Designing a minibinder for an archaeal thymidylate kinase

The target is a probable thymidylate kinase from Archaea.

Target sequence: MRGKLITLEGIDGSGKSTVAKKLQENSELRVFEPVFTREPTRGTLTGNAVENAIQSDTDQLAELFLFTADHAEHLAKLVKPALEDGKTVISDRYSDSRYAYQGITLKNRLDNPLEWVRDLHRGWTVIPDLTFLFDIEPEIAVKRCGKRGEQTKFEKIEFLRGVRELFLGLAAEEPERFVIVDASGSPEDVEKAVVQKILDFVQRIE

Starting binder: DEELRDLQEEFRDLLAQANPEQREEFIELRQIAANELLNQVREIRAAGGADVEERIRRAYIRRFSQLVDRMERRLDQ

Co-folded model of the target and the binder:
């Protein structure tokens, strides 16, 4: 009986990380001993390479391949073994983040970057069983994040709007896999809804 | 929580010793124990009172210790 892969996705500033932390502390979820992880991975060879690349003037296509290498290592060393042990895996960001973000950053490098990046994953990745998309207006998200890097507020809002549109498109293509969460609501209500959906999903024997 | 972490590691070690049929049995037993423990956690929270979180922790440790003990006995046969 293979475990279930659950992923948390959303633009920066959506409150996803706060909810992810609350999930780790939830006593009802803890009963199932879920493995909490993230992408990029932390404290690994490949995850460190990604972190360094993000903070450098690294070519955007090179960044994609570093993210993808980290994904391959993450699957081999943590995700697949945990699923084979029948464990639930909850990942803070996964392949949908790569599709949405690189679908925008590679817009001037590839003719259809979203589909190109999805094709790159075909045949070897693990498809999530359930994905929570923490949806929020980019203007609110930018306000929560504050200013980061050299981008203006206008450029950051437009970037995140593009990423949000791609996430919503992915969700529309797979409505059975995605649960869209209104992330502008209270964090407590958002956490409660997410926890209940996870519990309903993982309690099934079979 | 060091006690819980030790139990999780012990479950994993015992699972690695199991043949394929025992492995499926142990994963199913863990699922059943988890479902029963969830009901117990909800009962503890509904009743309220002092030290709710510590009572939940102890219920967790007791339930999974019993699971590990059962797995050990199964492997010794």
């Amino acid at each position: 009986m293979r475990g279930k892969l659950i992923t948390l996705e959303g633009i920066d500033g959506s409150g996803k990380s706060t909810v992810a932390k609350k999930l780790q502390e939830n006593s009802e979820l803890r009963v199932f001993e879920p493995v909490f992880t993230r992408e990029p991975t932390r404290g690994t060879l490949t995850g460190n390479a990604v972190e360094n690349a993000i903070q450098s003037d690294t070519d955007q296509l090179a960044e994609l391949f570093l993210f993808t290498a980290d994904h391959a290592e993450h699957l081999a060393k943590l995700v697949k073994p945990a699923l084979e042990d029948g464990k639930t895996v909850i990942s803070d960001r996964y392949s949908d983040s790569r599709y949405a973000y690189q679908g925008i950053t590679l817009k001037n490098r590839l003719d259809n970057p979203l589909e190109w990046v999805r094709d790159l994953h075909r045949g070897w990745t693990v498809i999530p069983d359930l994905t929570f998309l923490f949806d929020i207006e980019p203007e609110i998200a930018v306000k929560r994040c504050g200013k980061r890097g050299e981008q203006t507020k206008f450029e950051k809002i437009e970037f995140l709007r593009g990423v949000r549109e791609l996430f919503l498109g992915l969700a529309a293509e797979e409505p059975e896999r995605f649960v869209i969460v209104d992330a502008s609501g209270s964090p407590e209500d958002v956490e409660k809804a997410v926890v209940q959906k996870i519990l309903d999903f993982v309690q099934r024997i079979e | 929580d060091e006690e819980l972490r030790d139990l999780q590691e012990e479950f994993r070690d015992l699972l690695a010793q199991a043949n394929p049929e025992q492995r499926e049995e142990f994963i199913e037993l863990r699922q059943i124990a988890a479902n029963e423990l969830l009901n117990q956690v909800r009962e503890i929270r509904a009743a309220g009172g002092a030290d709710v979180e510590e009572r939940i922790r102890r219920a967790y440790i007791r339930r999974f210790s019993q699971l590990v003990d059962r797995m050990e006995r199964r492997l010794d046969q």

All structures and binding effects described here are computed predictions, not experimental measurements.

Problem: How does the starting binder fare with alanine in place of Ile27 and glutamate in place of Arg42, both in helix 2?

Solution: The modelled interaction gets much weaker, so the starting design remains the running best. Ile27 rests against target Asp85 and Gly86, and Arg42 forms a salt bridge with target Glu28. The variant cannot be placed reliably on the target. Lost packing and charge repulsion are both plausible causes.

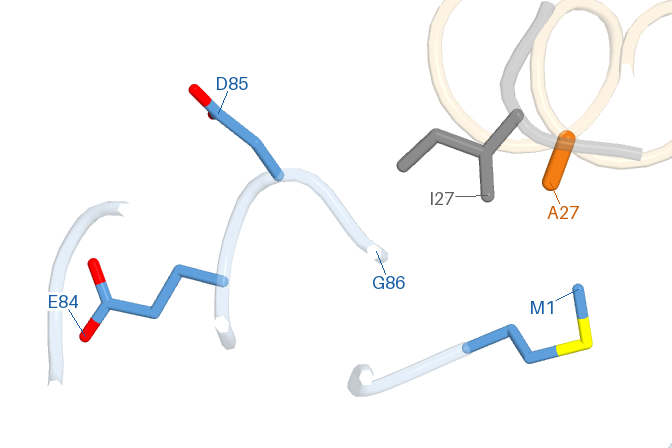
Alanine (orange) in place of Ile27 (gray), laid onto the earlier design's pose, with target Met1, Glu84, Asp85 and Gly86 in blue. Throughout, dashed lines are the polar contacts of just the one model drawn; the description keeps to bonds found in a majority of the models.

Problem: What happens with tyrosine in place of Arg23 in helix 2?

Solution: This is predicted to weaken binding greatly and is dropped. Arg23 hydrogen-bonds to the backbone of target Glu84 and forms a salt bridge with target Asp85. With tyrosine, no dependable binding arrangement emerges, perhaps because a neutral ring cannot supply that charge pairing.

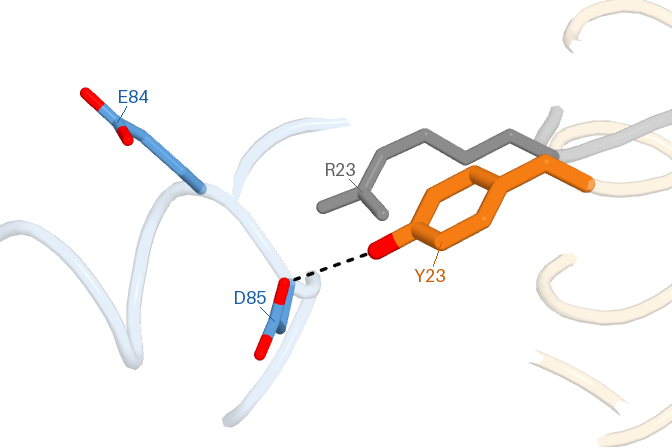
Tyrosine in place of Arg23, with target Glu84 and Asp85.

Problem: What about asparagine in place of Leu37 in helix 2, with threonine in place of Ile56 in helix 3?

Solution: The variant comes out behind in the prediction and is set aside. Asparagine still meets target Val31, though a polar amide probably suits that nonpolar side chain less than leucine does. Position 56 loses a glancing contact with target Ser27, and binder Gln8 loses its hold on target Glu33.

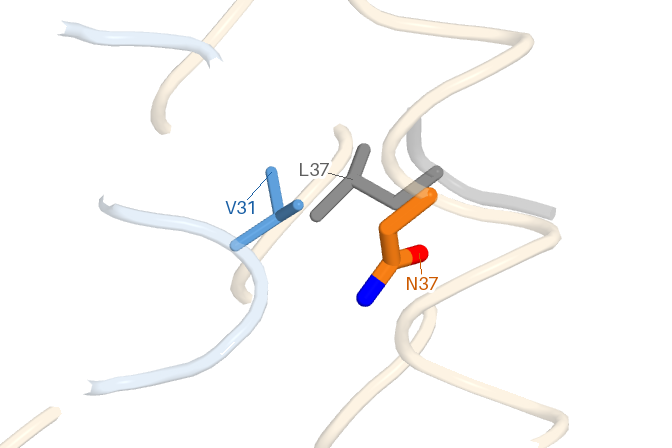
Asparagine in place of Leu37, with target Val31.

Problem: What does leucine in place of Ala34 do in helix 2?

Solution: It is predicted to strengthen binding and joins the running best. Alanine touches target Val31 and Phe32, while leucine settles against Phe32 alone. Binder Glu28, Asn35 and Leu38 gain contacts with target Ile205, Qln203 and Val31, respectively. The larger side chain may fill this hydrophobic patch better.

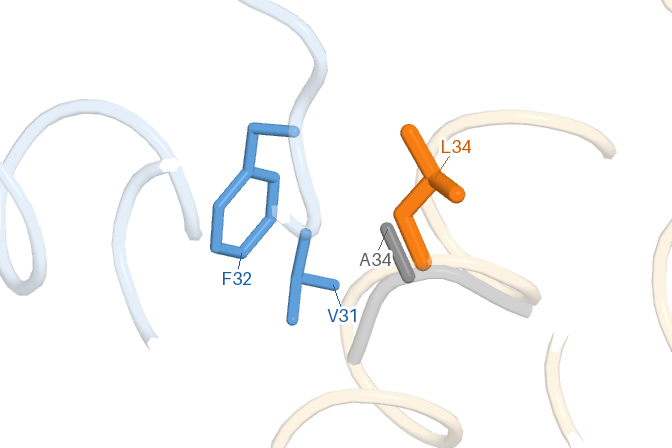
Leucine in place of Ala34, with target Val31 and Phe32.

Problem: Does phenylalanine in place of Tyr60, in helix 3, change anything?

Solution: The modelled interaction gets weaker, and tyrosine stays. Both rings lie against target Val31, so the local contacts do not explain why the hydroxyl matters. Elsewhere, binder Arg12 loses its salt bridge with target Asp85.

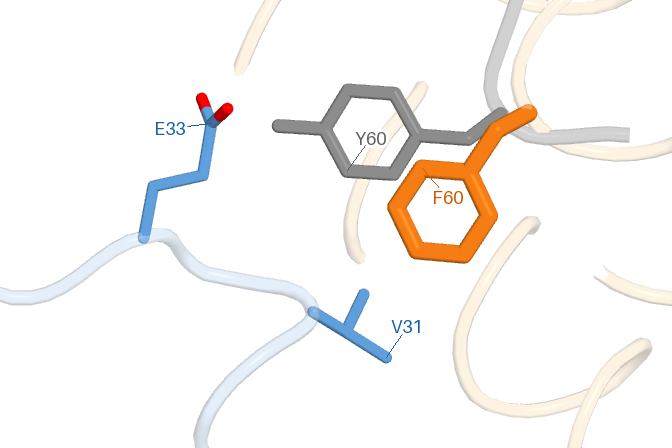
Phenylalanine in place of Tyr60, with target Val31 and Glu33.

Problem: How does glutamine in place of Asn39, in helix 2, compare?

Solution: The prediction is about level, and the replacement is not kept. Neither amide makes lasting contact with the target. Binder Gln31 gains contact with target Met1, while Arg12 again loses its salt bridge, which suggests that this bridge is dispensable.

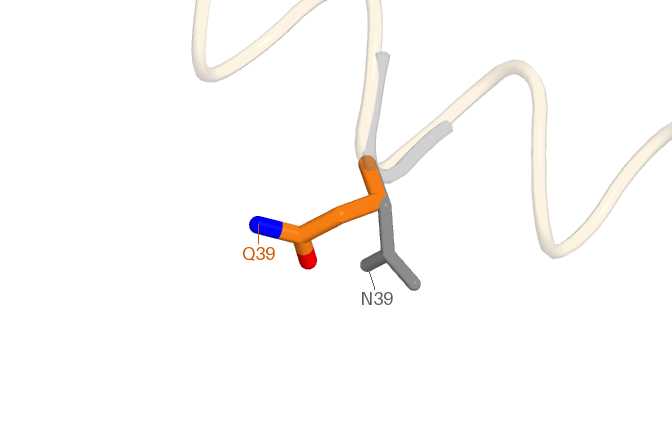
Glutamine in place of Asn39, with no target residue near enough to draw.

Problem: What follows from phenylalanine in place of Arg23?

Solution: It is predicted to be very harmful, so arginine stays. The ring lies against target Asp85 but offers neither the salt bridge nor the hydrogen bond to target Glu84. Binder Arg12, Leu15 and Ile27 also lose touch with Asp85, suggesting that Arg23 anchors this end of the interface.

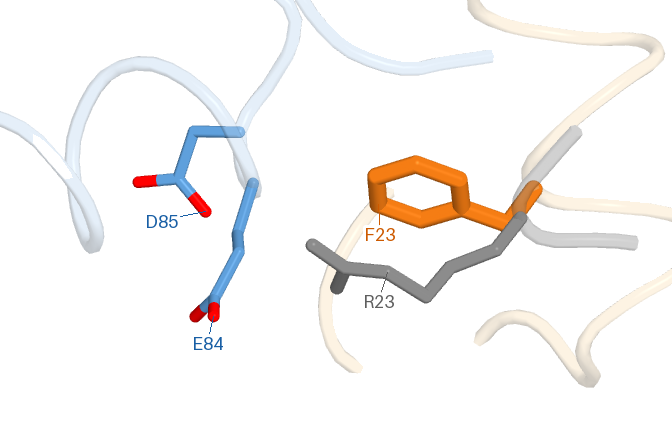
Phenylalanine in place of Arg23, with target Glu84 and Asp85.

Problem: What if the binder has alanine in place of Leu15 in helix 1 and threonine in place of Asn35 in helix 2?

Solution: It falls far behind in the prediction, and neither replacement is kept. Leu15 leans on target Asp85, while Asn35 touches target Gln203 and hydrogen-bonds to its backbone. The variant has no trustworthy placement. Alanine may be too short, threonine may miss the hydrogen bond, or both.

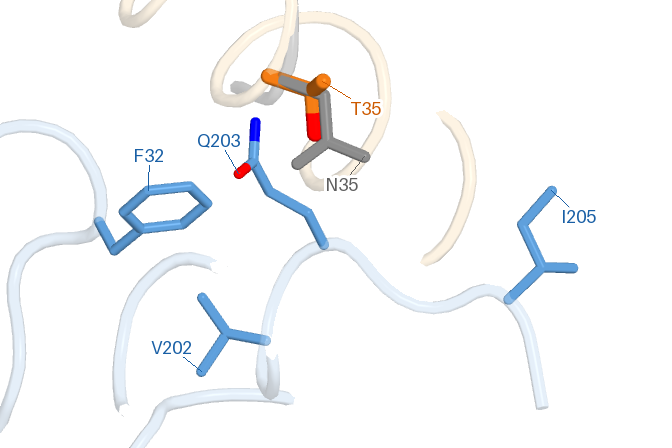
Threonine in place of Asn35, with target Phe32, Val202, Gln203 and Ile205.

Problem: How about tyrosine in place of Arg12 in helix 1, with lysine in place of Phe64 in helix 3?

Solution: The modelled interaction gets much stronger, and both join Leu34 in the running best. Tyrosine trades the salt bridge with target Asp85 for packing against target Asp85 and Lys87, removing a positive charge near that lysine. Where Phe64 only grazes target Glu33, Lys64 forms a salt bridge with it. Either replacement could account for the gain, which comes although binder Gln8 loses its hydrogen bond to Glu33 and binder Gln31 parts from target Ile205.

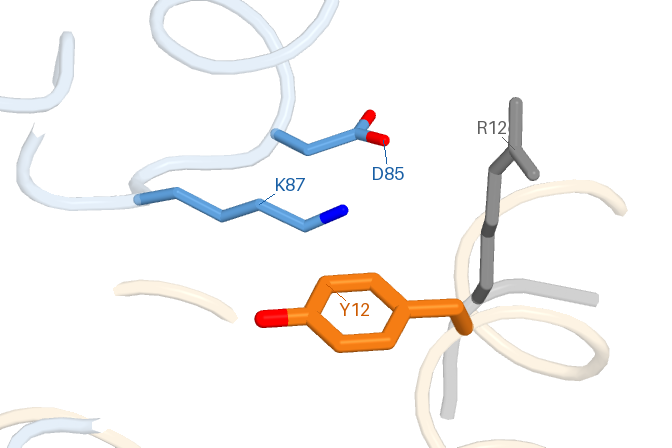
Tyrosine in place of Arg12, with target Asp85 and Lys87.

Problem: On this new background, what does glutamine in place of Asn39 do?

Solution: It is predicted to be harmless but no help, and Asn39 stays. As before, neither side chain engages the target steadily.

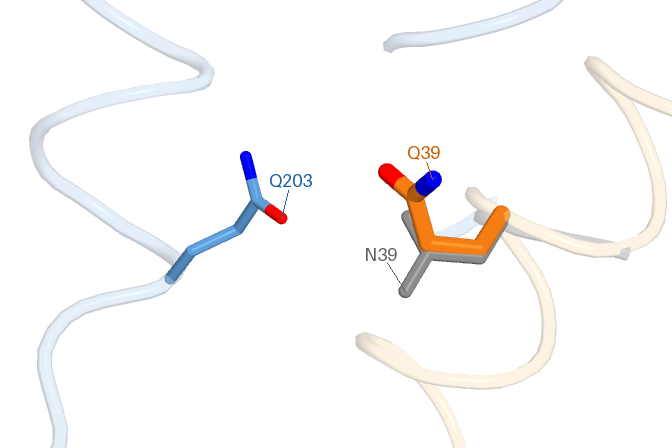
Glutamine in place of Asn39, with target Gln203.

Problem: What comes of leucine in place of Arg45 in helix 2, together with phenylalanine in place of Tyr60?

Solution: The pair is predicted to weaken binding sharply and is discarded. Position 45 swaps a faint contact with target Ser27 for one with target Glu28. Phenylalanine keeps the contact with target Val31 and adds target Arg30. Binder Val41 also reaches Val31, but binder Glu28 and Ile32 both leave target Ile205. This variant alone cannot divide the blame.

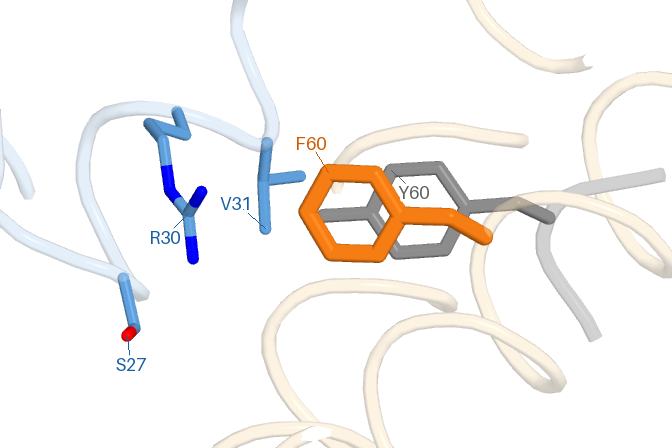
Phenylalanine in place of Tyr60, with target Ser27, Arg30 and Val31.

Problem: How does helix 2 take alanine in place of Leu38 and glutamine in place of Arg42?

Solution: The modelled interaction gets weaker, so the running best stands. Leu38 fits among target Glu28, Val31, Phe32 and Gln203, whereas alanine reaches only Phe32. Glutamine gives up the packing and salt bridge of Arg42 with target Glu28. Both losses may contribute, and binder Glu28 and Ile32 again part from target Ile205.

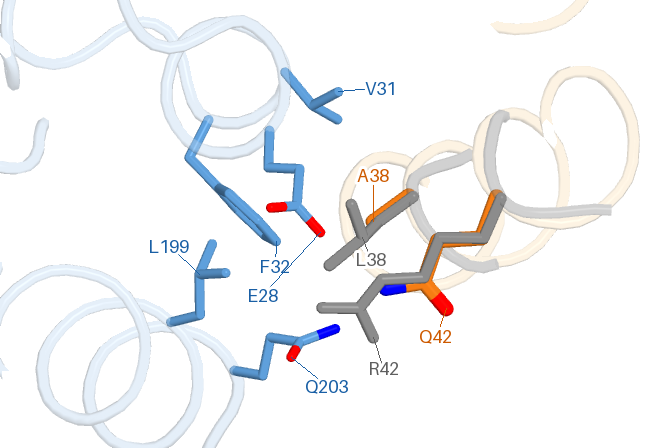
Alanine in place of Leu38 and glutamine in place of Arg42, with target Glu28, Val31, Phe32, Leu199 and Gln203.

Problem: What is the effect of glutamate in place of Gln40 in helix 2?

Solution: Predicted binding is essentially unchanged, and Gln40 is retained. Neither residue has a stable target contact, which probably explains why the added charge is tolerated.

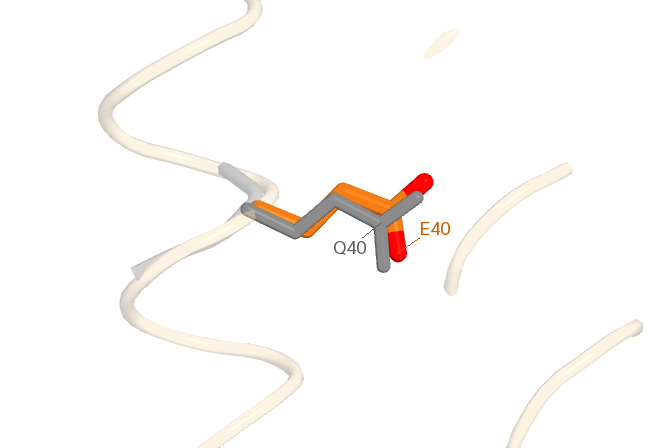
Glutamate in place of Gln40, with no target residue near enough to draw.

Problem: What happens with methionine in place of Gln8 in helix 1 and glutamine in place of Arg23?

Solution: This variant comes out far behind in the prediction and is dropped. Gln8 rests on target Glu33, which methionine merely brushes. Gln23 holds neither target Glu84 nor Asp85. Binder Arg45 and Tyr60 gain hydrogen bonds to target Ser27 and Glu33, respectively, while binder Ile32 leaves target Ile205. The earlier results make losing Arg23 the likelier cause, though methionine may contribute.

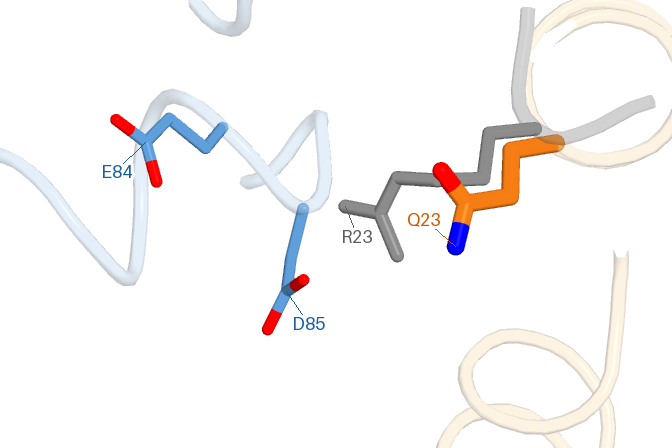
Glutamine in place of Arg23, with target Glu84 and Asp85.

Problem: How does leucine in place of Arg45 fare by itself?

Solution: It is predicted to be very harmful even with Tyr60 intact, so arginine stays. Arg45 only skims target Ser27, and leucine lightly touches target Ser27 and Glu28. Binder Val41 again gains target Val31, and binder Ile32 loses target Ile205. These small changes do not explain so large a loss, although arginine's positive charge may suit the nearby target Glu28.

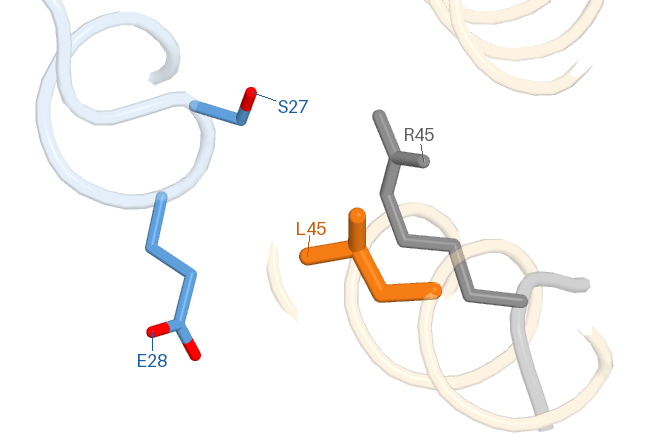
Leucine in place of Arg45, with target Ser27 and Glu28.

The best design overall has tyrosine in place of Arg12, leucine in place of Ala34 and lysine in place of Phe64. It is predicted to bind far better than the starting design, with a confidently modelled interface.

Final binder: DEELRDLQEEFYDLLAQANPEQREEFIELRQIALNELLNQVREIRAAGGADVEERIRRAYIRRKSQLVDRMERRLDQ

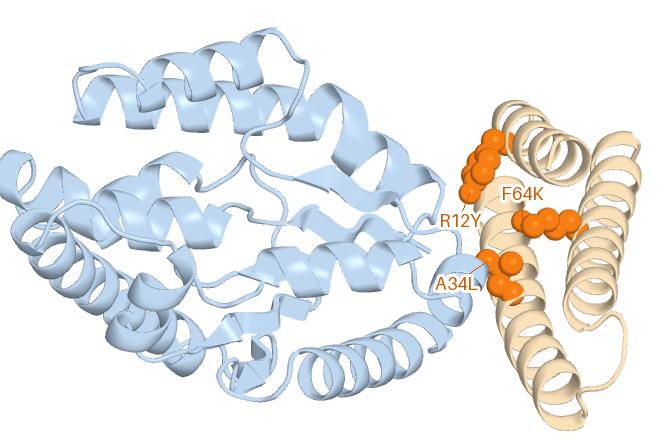
The final complex, with the target pale blue, the binder pale orange and the side chains that differ from the start as orange spheres.

Against this target, the predictions favor positive side chains facing its acidic residues: binder Arg23 at target Asp85 and the Glu84 backbone, Arg42 at target Glu28, and Lys64 at target Glu33. They also favor substantial nonpolar surface over target Val31 and Phe32, supplied by binder Leu34, Leu37, Leu38 and Tyr60. Binder Tyr12, Leu15 and Ile27 pack around target Asp85, while the amides of binder Gln31 and Asn35 hydrogen-bond to the backbone of target Val202 and Gln203. Among these positions, only 23, 34 and 60 are tested singly.

The predictions disfavor replacing Arg23 with a neutral side chain, putting leucine at position 45 or removing the hydroxyl of Tyr60. Paired replacements also suggest avoiding smaller or more polar residues at the packing positions, and keeping the positive charge at position 42.